An antibody Fv against a Halorubrum protein

We began with an antibody Fv that sat on its target mainly through its three heavy-chain loops. The target was the halobacterial output domain-containing protein from Halorubrum. Every structure and binding outcome here came from computational prediction rather than measurement.

The target sequence, possibly one domain of the protein, was: MTDVDRVAVESSAERGREHRDTYDWTATSPSAGVVETVATATGRDPLALPQLYDSVETDALDSLVRASGCGLSVTFGFAGCEVTAESDGTVSVRPLGADDDAEP

The starting design was: VH: EVQLQQSGPGLVKPSQTLSLTCAISGDSITRSFAIQNWIRQSPSRGLEWLGRTNKYSPENNDYAVSVKSRITINPDTSKNQFSLQLNSVTPEDTAVYYCARSKWDYAGGILVIYFDVWGQGTMVTVSS VL: QAVVTQPASVSGSPGQSITISCTGTSSDVGRVLVFSWYQQHPGKAPKLIIYEDSKRPSGISYRFSGSKSGNTASLTISGLQAEDEANYYCSSASGPGSFGGGTKVTVL

Predicted complex (target, then binder):
């Protein structure tokens, strides 16, 4: 079946569209979780990604996502992806144009 | 407590392959935000980063330009280890070799990397 | 690429404070550099003593402090002790593995 030792690997039913991972916001900043999830989803080294501060106010992102109870989500564009960070620990990443414009 | 334990021979002849292994205890090699690195140190070059694994695209490890044509770093997740191979060594490759774990984080809107755990070091002499 | 430069040596007497500077340059103009510092005694591996410019890992003495102004980081060792005699390396954490040449601290 799906390889269970692969971190943040989508099931075969979810392939090619959305990548999700879960973090403990007491141990990991939302900004770091976003960059990690985008790096995993795109196969790009975190050092090769654009600076996150060009896409979102990182202190505000971290504060809002950490301070809120369940039910808050923040959605923004970063590194060619639509990114959603949620107060419950979830980060979701969907490459923009992946449906129609996916590159090999 | 995370520890890195190195193993491998300390004497290598010119033109041969230097081969070292680093075993990780106290944490998984797959730990998020953690990266496996090799660094060497000599009196003439100081601390010199050689390369790291790329868990995001395993076929695209990042290597220092100075060694890129000769170096391979391989993770072995089943053994919780990673290795260094440096081909075609010369006496200029004589150094103490360290494995090190780096952590990365996002601080003040920028990515930061620091080496939080180091192996004990292996003195490798390349001599005919 | 980030290049970091530090002095070859610094000395001080027991009980005094010393400061080691580390100046970085980046090929990416305007990029903010973030620094880490490592202590290395002879025959031992480097040990992280400061990360993210000024944070101390658990177990590192309060006598070690870090600061940054612009692209220059400073490591200060207060209450200098004999065991502080070692080599100290800075690294810019804006990219992998860019280490300074090291600073030998001598306790007089």
């Amino acid at each position: 079946m799906t390889d269970v030792d692969r971190v943040a690997v989508e099931s075969s039913a979810e392939r090619g569209r959305e990548h999700r991972d879960t973090y403990d916001w007491t141990a990991t900043s939302p900004s770091a979780g976003v960059v990690e999830t985008v790096a995993t989803a795109t196969g790009r080294d975190p050092l090769a990604l654009p600076q996150l501060y060009d896409s979102v106010e990182t202190d505000a992102l971290d504060s809002l996502v950490r301070a809120s109870g369940c039910g808050l989500s923040v959605t923004f564009g970063f590194a060619g992806c639509e990114v959603t960070a949620e107060s419950d620990g979830t980060v979701s990443v969907r490459p923009l144009g992946a449906d129609d414009d996916a590159e090999p | 407590e995370v520890q890195l334990q190195q193993s491998g021979p300390g004497l290598v002849k010119p033109s041969q392959t230097l081969s070292l292994t680093c075993a990780i205890s106290g944490d998984s090699i797959t730990r998020s935000f953690a990266i496996q690195n090799w660094i060497r140190q000599s009196p003439s070059r100081g601390l010199e980063w050689l390369g790291r694994t790329n868990k995001y695209s395993p076929e695209n490890n990042d290597y220092a330009v100075s060694v890129k044509s000769r170096i391979t770093i391989n993770p072995d997740t089943s053994k919780n280890q990673f290795s260094l191979q440096l081909n075609s060594v010369t006496p200029e490759d004589t150094a103490v070799y360290y494995c090190a774990r780096s952590k990365w984080d996002y601080a003040g809107g920028i990515l930061v990397i620091y080496f939080d755990v180091w192996g004990q070091g292996t003195m490798v002499t390349v001599s005919s | 690429q980030a290049v970091v430069t530090q002095p070859a040596s610094v000395s001080g007497s027991p009980g005094q404070s010393i400061t080691i500077s580390c100046t970085g340059t980046s090929s990416d103009v305007g990029r903010v550099l973030v620094f880490s510092w490592y202590q290395q005694h002879p025959g031992k591996a480097p040990k992280l003593i400061i990360y993210e410019d000024s944070k101390r890992p658990s177990g590192i003495s309060y006598r070690f402090s870090g600061s940054k102004s612009g692209n220059t980081a400073s490591l200060t060792i207060s209450g200098l002790q004999a065991e502080d005699e070692a080599n100290y390396y800075c690294s810019s954490a804006s990219g992998p593995g860019s280490f300074g040449g090291g600073t030998k601290v001598t306790v007089l």

Numbering ran sequentially along each chain, and I will mark antibody residues VH or VL; unmarked residues belong to the target. VH Phe33, VH Lys55, VH Tyr56 and VH Trp104 gathered around the target's helical Glu36. VH Tyr106 lay against Ser31, Val35 and Leu52, VH Arg52 formed a salt bridge with Asp45, and several nonpolar side chains surrounded Leu47. Each candidate was built on the best design so far, which I will call the parent sequence, and compared with it. Only swaps from an improved candidate were carried forward.

The first candidate combined VH Y56A and VH G108S. The tyrosine had hydrogen-bonded to target Glu36 and covered Ala39, Thr40, Gly43 and Pro46, while the glycine grazed Thr58. As a result of these swaps, predicted affinity decreased. VH Ala56 reached only Gly43 and Arg44, and VH Ser108 brushed Asp59. Losing the ring and its hydrogen bond was the likeliest cost.

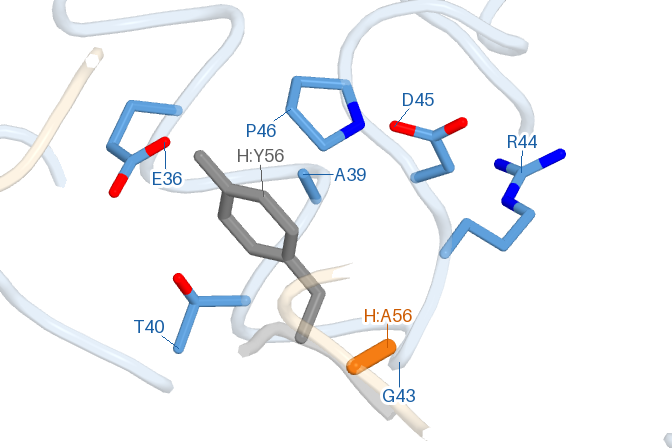
VH Y56A near target Glu36, Ala39 and Pro46, with the old side chain gray, the new one orange and target residues blue. In every panel, a dashed line is a polar contact in that particular model; the text goes by what most predictions agree on, which may be fewer bonds.

Next came VH S32G with VH Y106A. The serine had skimmed target Glu36, and the tyrosine had rested on Ser31, Val35 and Leu52, hydrogen-bonding to the Leu52 backbone. From what the model said, the pair likely diminished binding greatly. VH Gly32 still skimmed Glu36, but VH Ala106 met only Ser31 and Ala32. A methyl group probably could not fill the space the ring had occupied.

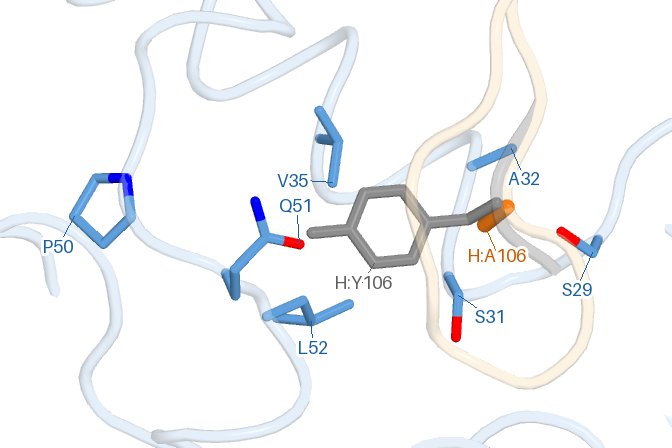
VH Y106A beside target Ser31, Ala32, Val35 and Leu52.

VH G109R and VH I110Q replaced a glycine whose backbone hydrogen-bonded to target Thr58 and an isoleucine that grazed Gln51. What this candidate did to predicted binding, relative to the parent sequence, was essentially nothing. VH Arg109 leaned on Tyr53, VH Gln110 found no lasting partner, and VH Gly108 took over the bond to Thr58. Gains and losses may have balanced.

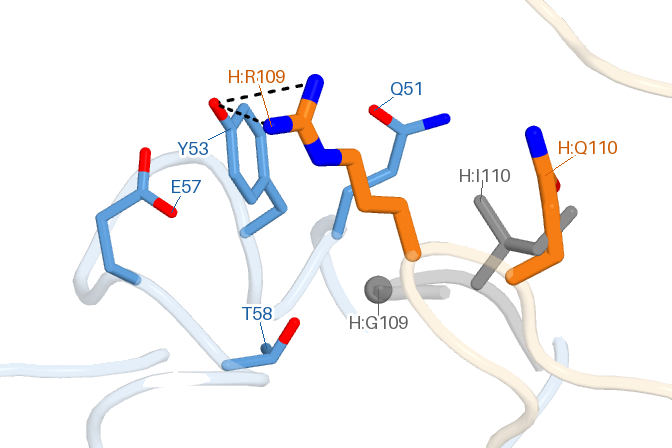
VH G109R and VH I110Q with target Gln51, Tyr53, Glu57 and Thr58.

In VH N54T with VH S57R, the outgoing asparagine had lightly touched target Asp45, and the serine had sat against Gly43. The computed consequence was preserved binding. The new side chains made much the same contacts, which probably explained why so little changed.

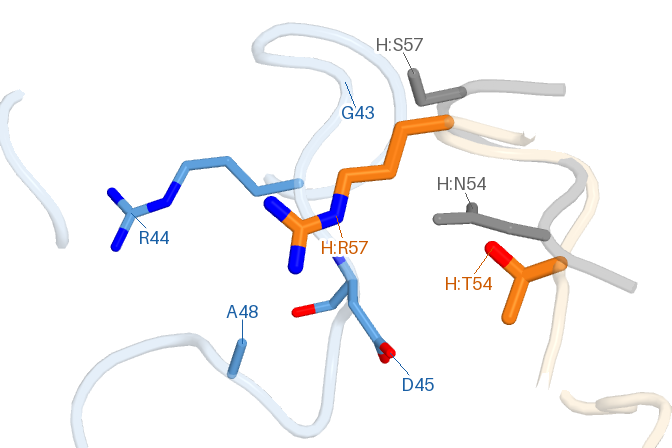
VH S57R and VH N54T near target Gly43, Arg44 and Asp45.

Then came VH F33G and VH L111I. The phenylalanine had spanned target Tyr23, Thr28, Ala32 and Glu36, and the leucine had covered Pro46 and Leu47. Our calculations indicated that these swaps strongly disfavored complex formation. VH Gly33 held no steady contact, VH Ile111 made only glancing ones, and the antibody shifted on the target. I suspect the missing ring, although the two swaps were not separated.

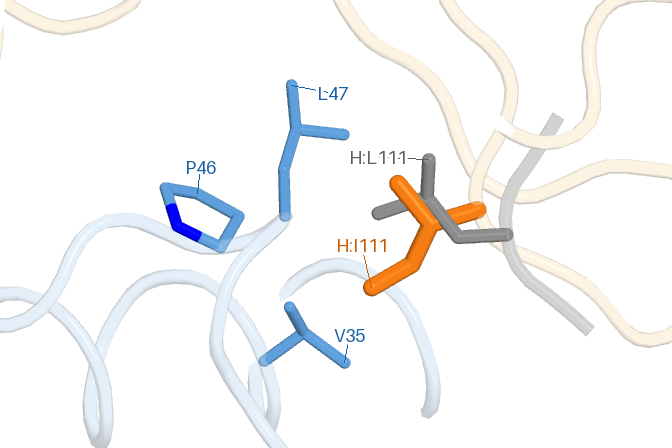
VH L111I beside target Val35, Pro46 and Leu47.

Another candidate carried VH R52L, VH L111S, VH I113L and VL P96I. All the old residues had pressed against target Leu47; the arginine had also paired with Asp45, and the leucine had met Pro46. As a result of the changes, modelled affinity fell. VH Ser111 stayed against Leu47, but the other replacements merely brushed it. The lost salt bridge and looser nonpolar packing could both have contributed.

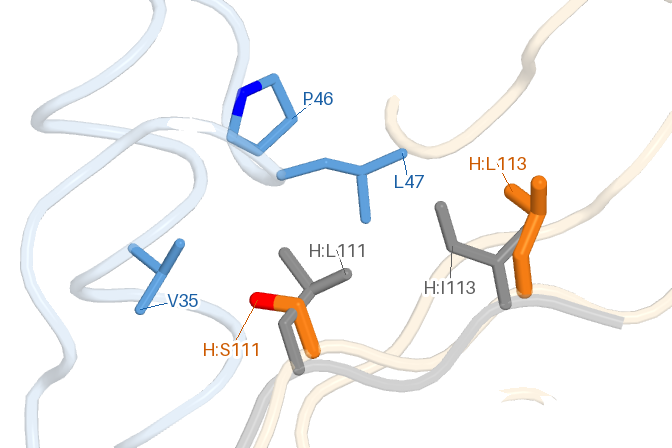
VH L111S and VH I113L with target Val35, Pro46 and Leu47.

VH A34V and VH I35Y altered two residues of the first heavy-chain loop, neither in steady contact with the target. According to the model, they likely enhanced binding, and this candidate became the parent sequence. VH Val34 stayed out of contact, but VH Tyr35 hydrogen-bonded to Asp45 and lay against Leu47. Tyrosine plausibly suited this spot by offering a hydroxyl to the carboxylate and a ring to the leucine. VH Ser32 also gained a hydrogen bond to Glu36, while VH Arg52 and VH Tyr56 gave up some packing.

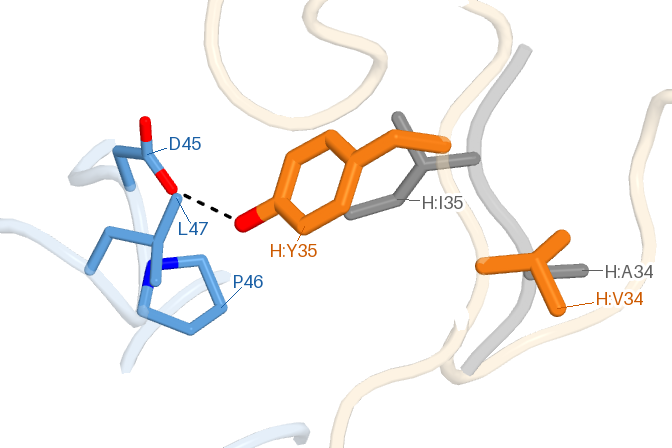
VH I35Y and VH A34V near target Asp45, Pro46 and Leu47.

On that background came VH F33P and VL R31W. The phenylalanine had still covered the patch around target Tyr23 and Ala32, and the arginine had grazed Gln51. What the pair did to predicted binding was reduce it sharply. VH Pro33 only brushed Asp3, and VL Trp31 had no stable contact. Proline probably could not replace the broad aromatic surface, and it may also have constrained the loop.

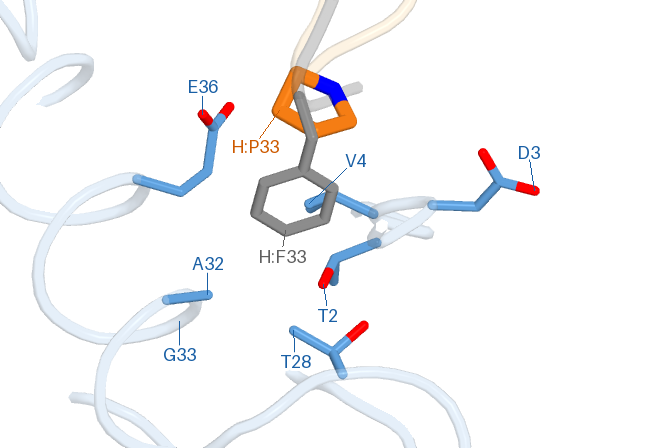
VH F33P with target Asp3, Thr28, Ala32 and Glu36.

VH K103L and VH I110V changed residues of the third heavy-chain loop that had no steady hold on the target. The predicted consequence was binding much like that of the parent sequence. VH Leu103 remained out of contact and VH Val110 just reached Tyr53, so there was apparently little to gain or lose.

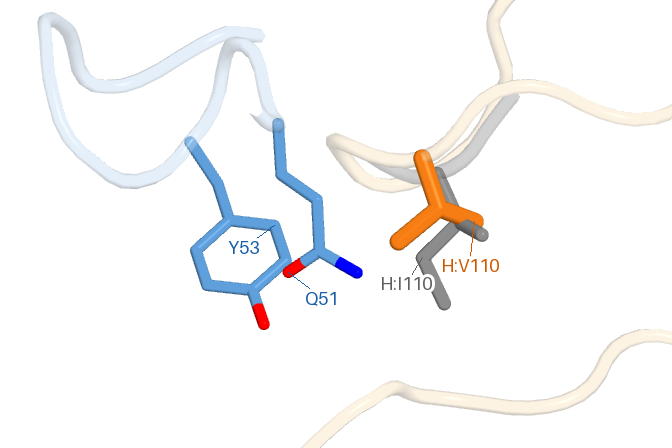
VH I110V near target Gln51 and Tyr53.

With VH Y56R and VL R31N, the departing tyrosine had hydrogen-bonded to target Glu36 and rested on Ala39 and Pro46, and the departing arginine had skimmed Gln51. Our calculations indicated that the pair disfavored complex formation. VL Asn31 made no steady contact, yet VH Arg56 gained a salt bridge to Glu36 and a hydrogen bond to Thr40. Neither it nor VH Leu111 now sat firmly on Pro46, so the new polar bonds may not have repaid the lost packing.

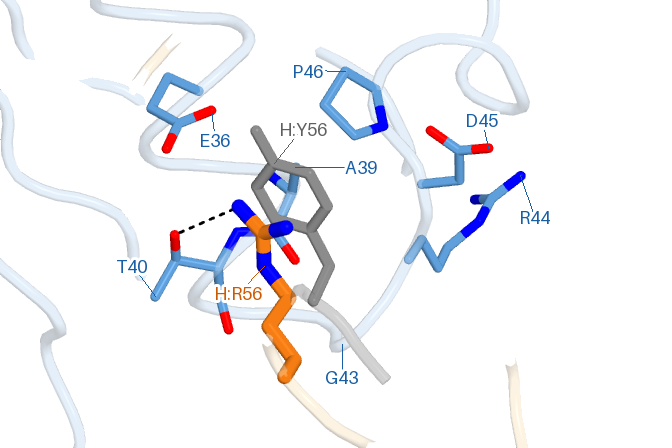
VH Y56R among target Glu36, Ala39, Thr40 and Pro46.

Next, VH N54L joined VH S57R, replacing residues in light contact with target Asp45 and Gly43, respectively. As a result, predicted affinity dropped steeply. VH Leu54 pressed on Asp45, and VH Arg57 grazed Thr40 and Gly43. Meanwhile VH Tyr35 lost its packing against Asp45, and VH Lys55 its salt bridge to Glu36. Since VH S57R had been tolerated on the earlier parent sequence, a greasy leucine crowding the carboxylate was the likelier cause.

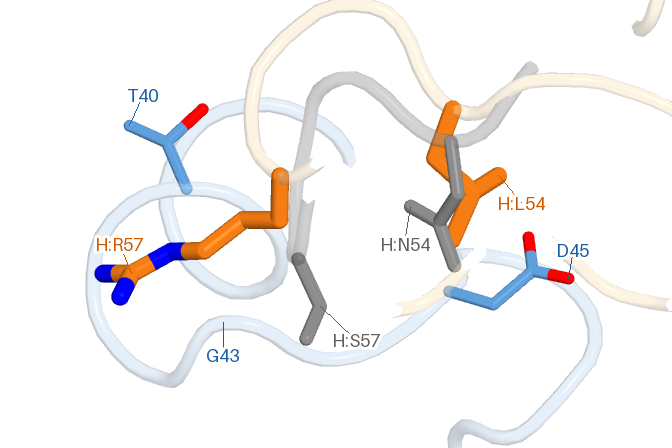
VH N54L and VH S57R beside target Thr40, Gly43 and Asp45.

VH S57M and VH Y106W replaced the serine near target Gly43 and the tyrosine that lay on Ser31 and Val35 and bonded to the Leu52 backbone. From what the model said, they likely diminished binding by a wide margin. VH Met57 met Arg44, and VH Trp106 spread onto Ala32 and Thr58 but lacked the backbone bond. VH Tyr35 also came off Leu47. The bulkier ring may have disturbed the surrounding fit, though the methionine could have shared the blame.

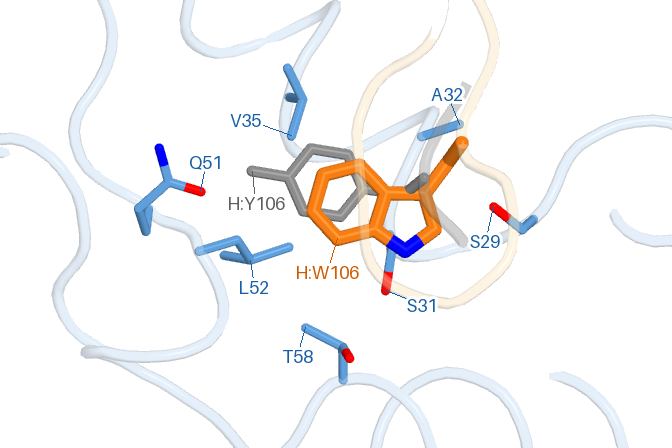
VH Y106W with target Ser31, Val35, Leu52 and Thr58.

VH F33Y and VH W104Y exchanged aromatic rings. The phenylalanine had covered target Tyr23, Thr28, Ala32 and Glu36, and the tryptophan Ala32, Val35, Glu36 and Pro46. What this did to modelled binding was reduce it greatly. VH Tyr33 kept only Thr28 and Glu36, and VH Tyr104 only Glu36, with a new hydrogen bond. That bond was probably poor compensation for the nonpolar surface left uncovered.

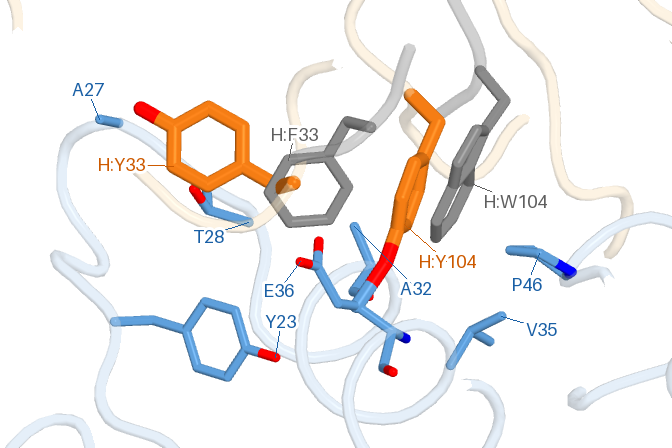
VH F33Y and VH W104Y near target Tyr23, Ala32, Val35 and Glu36.

Another candidate combined VH Y56E, VH S57A, VH Y106F and VH L111Y. The tyrosines had hydrogen-bonded to target Glu36 and the Leu52 backbone, the serine had grazed Gly43, and the leucine had covered Pro46 and Leu47. The predicted consequence was much weaker binding. VH Glu56 met only Thr40, VH Ala57 still grazed Gly43, and VH Phe106 packed without a hydrogen bond. VH Tyr111 gained bonds to the backbone of Pro46 and Pro50. Losing both original hydroxyls and placing a negative charge near Glu36 may have outweighed that gain.

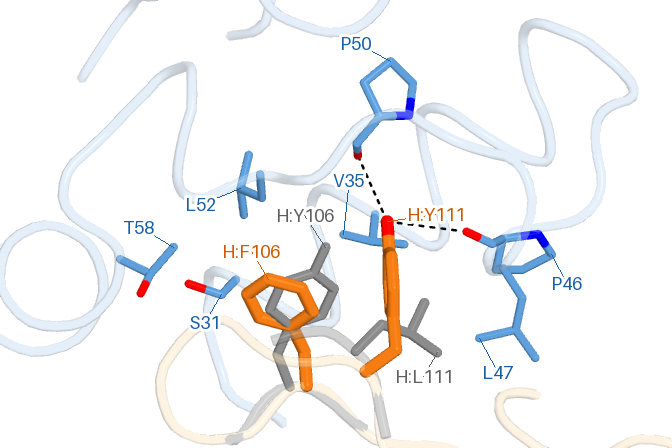
VH Y106F and VH L111Y with target Val35, Pro46, Pro50 and Leu52.

Then came VH D105S, VH I113V, VL P57A and VL P96D. The aspartate had brushed target Ser29 and Ala32, the isoleucine had rested on Leu47, and neither proline had a steady contact in this parent sequence. Our calculations indicated that the set was neutral toward complex formation. VH Val113 still reached Leu47 while the other replacements stayed clear, so the one substantial contact seemed to survive.

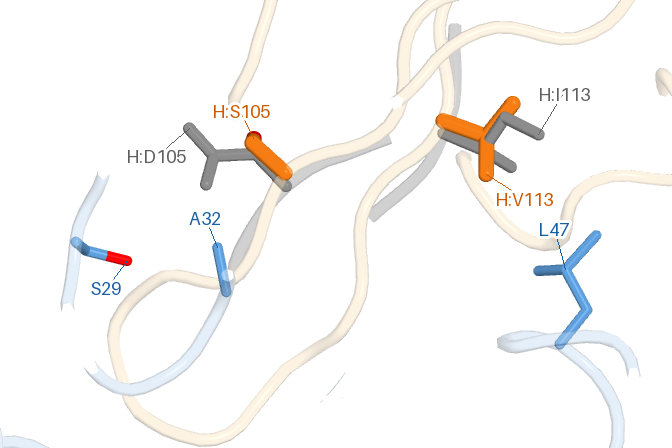
VH I113V and VH D105S near target Ser29, Ala32 and Leu47.

VH F33W and VH L111A replaced the ring on target Tyr23, Thr28, Ala32 and Glu36 and the leucine on Pro46 and Leu47. With these swaps, predicted affinity held. VH Trp33 kept all the ring's partners, although VH Ala111 made only light contacts and VH Lys55 lost its salt bridge. This suggested that covering the Tyr23 patch mattered more than bulk at VH position 111.

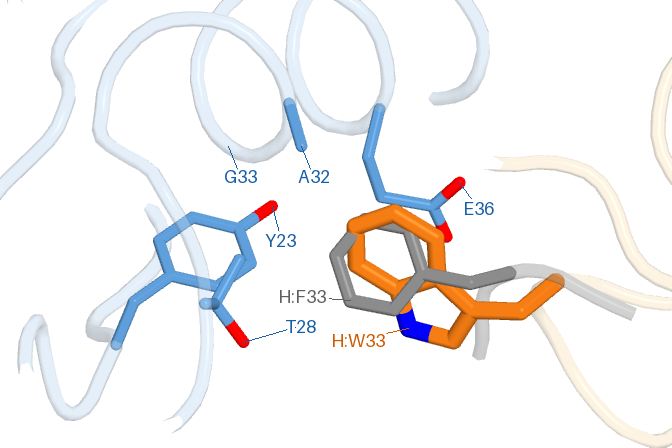
VH F33W beside target Tyr23, Thr28, Ala32 and Glu36.

In VH E59W with VH G109R, the old glutamate had no steady contact, and the glycine had skimmed target Tyr53 and Thr58. By the model's account, the pair likely enhanced binding, and both swaps entered the parent sequence. VH Arg109 lay against Tyr53, hydrogen-bonded to it and formed a salt bridge with Glu57, while VH Tyr106 lost its bond to Leu52. The arginine's polar bonds were a plausible source of the gain, since they had been absent when the same swap appeared in a neutral candidate. VH Trp59 stayed off the target but could have helped indirectly.

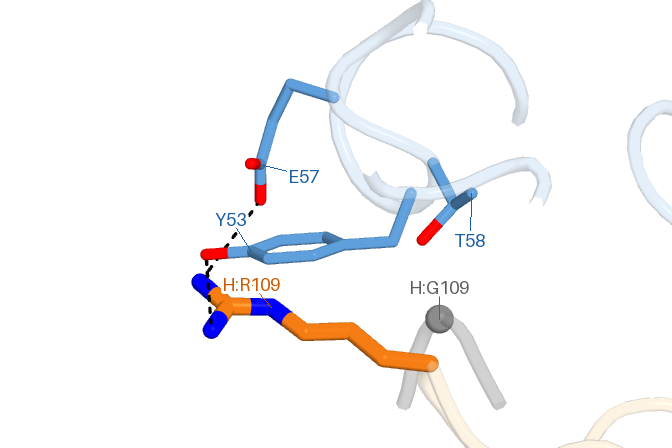
VH G109R with target Tyr53, Glu57 and Thr58.

VH R31S, VH G108Y, VH I110Q and VL P96D came together. Of the old residues, only the glycine had touched the target, lightly, at Thr58 and Asp59. What this candidate did to predicted binding was improve it, and its swaps were kept. VH Gln110 grazed Gln51, the other new residues made no steady contact, and VH Tyr106 settled against Thr58. These small changes did not really explain the gain.

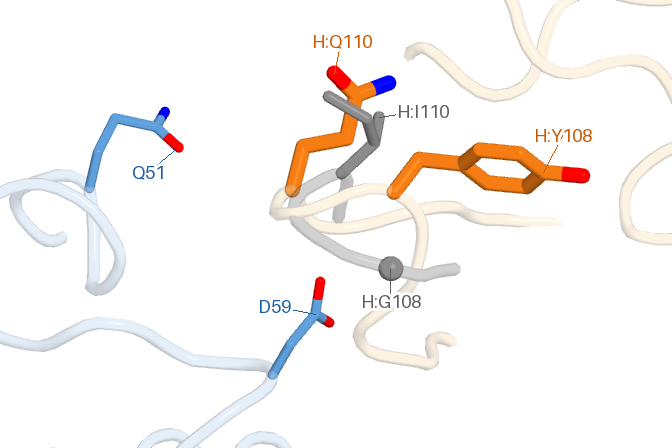
VH G108Y and VH I110Q near target Gln51 and Asp59.

That candidate was the best overall, with a confidently modelled interface and far better predicted binding than the start. It carried R31S, A34V, I35Y, E59W, G108Y, G109R and I110Q in VH, and P96D in VL.

Its sequence was: VH: EVQLQQSGPGLVKPSQTLSLTCAISGDSITSSFVYQNWIRQSPSRGLEWLGRTNKYSPWNNDYAVSVKSRITINPDTSKNQFSLQLNSVTPEDTAVYYCARSKWDYAYRQLVIYFDVWGQGTMVTVSS VL: QAVVTQPASVSGSPGQSITISCTGTSSDVGRVLVFSWYQQHPGKAPKLIIYEDSKRPSGISYRFSGSKSGNTASLTISGLQAEDEANYYCSSASGDGSFGGGTKVTVL

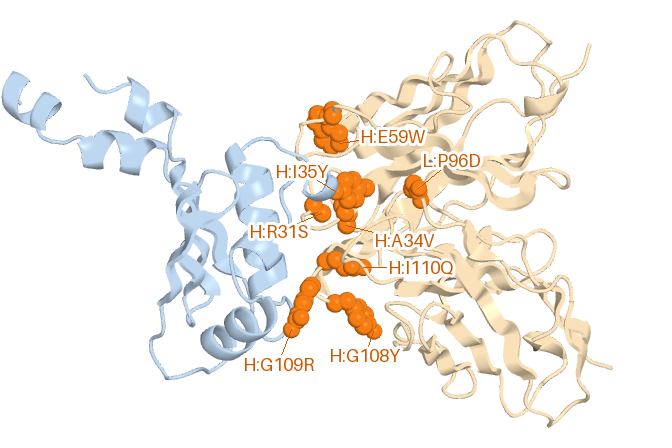
The whole final complex, with the target pale blue, the antibody pale orange and side chains that differ from the start as orange spheres.

So what did this target want from a binder? The predictions favored aromatic cover over its helix from Ser31 to Ala39 and the neighboring surface. That meant phenylalanine, or possibly tryptophan, at VH position 33, together with VH Trp104, VH Tyr56 and VH Tyr106, the tyrosines supplying both packing and hydrogen bonds. Around target Asp45 and Leu47, they favored VH Tyr35, with aliphatic residues at VH positions 111 and 113, where smaller ones were tolerated. They also favored polar partners for the target's acids: VH Ser32 and VH Lys55 at Glu36, and VH Arg109 beside Tyr53, pairing with Glu57 or, in the final design, Asp59.

The predictions disfavored candidates that removed the central rings, put an acid near target Glu36, or set a leucine against Asp45, although each of those swaps came with others. Even similar rings were often poor substitutes, and an added hydrogen bond or salt bridge was no assurance of better predicted binding when nonpolar packing was lost along the way.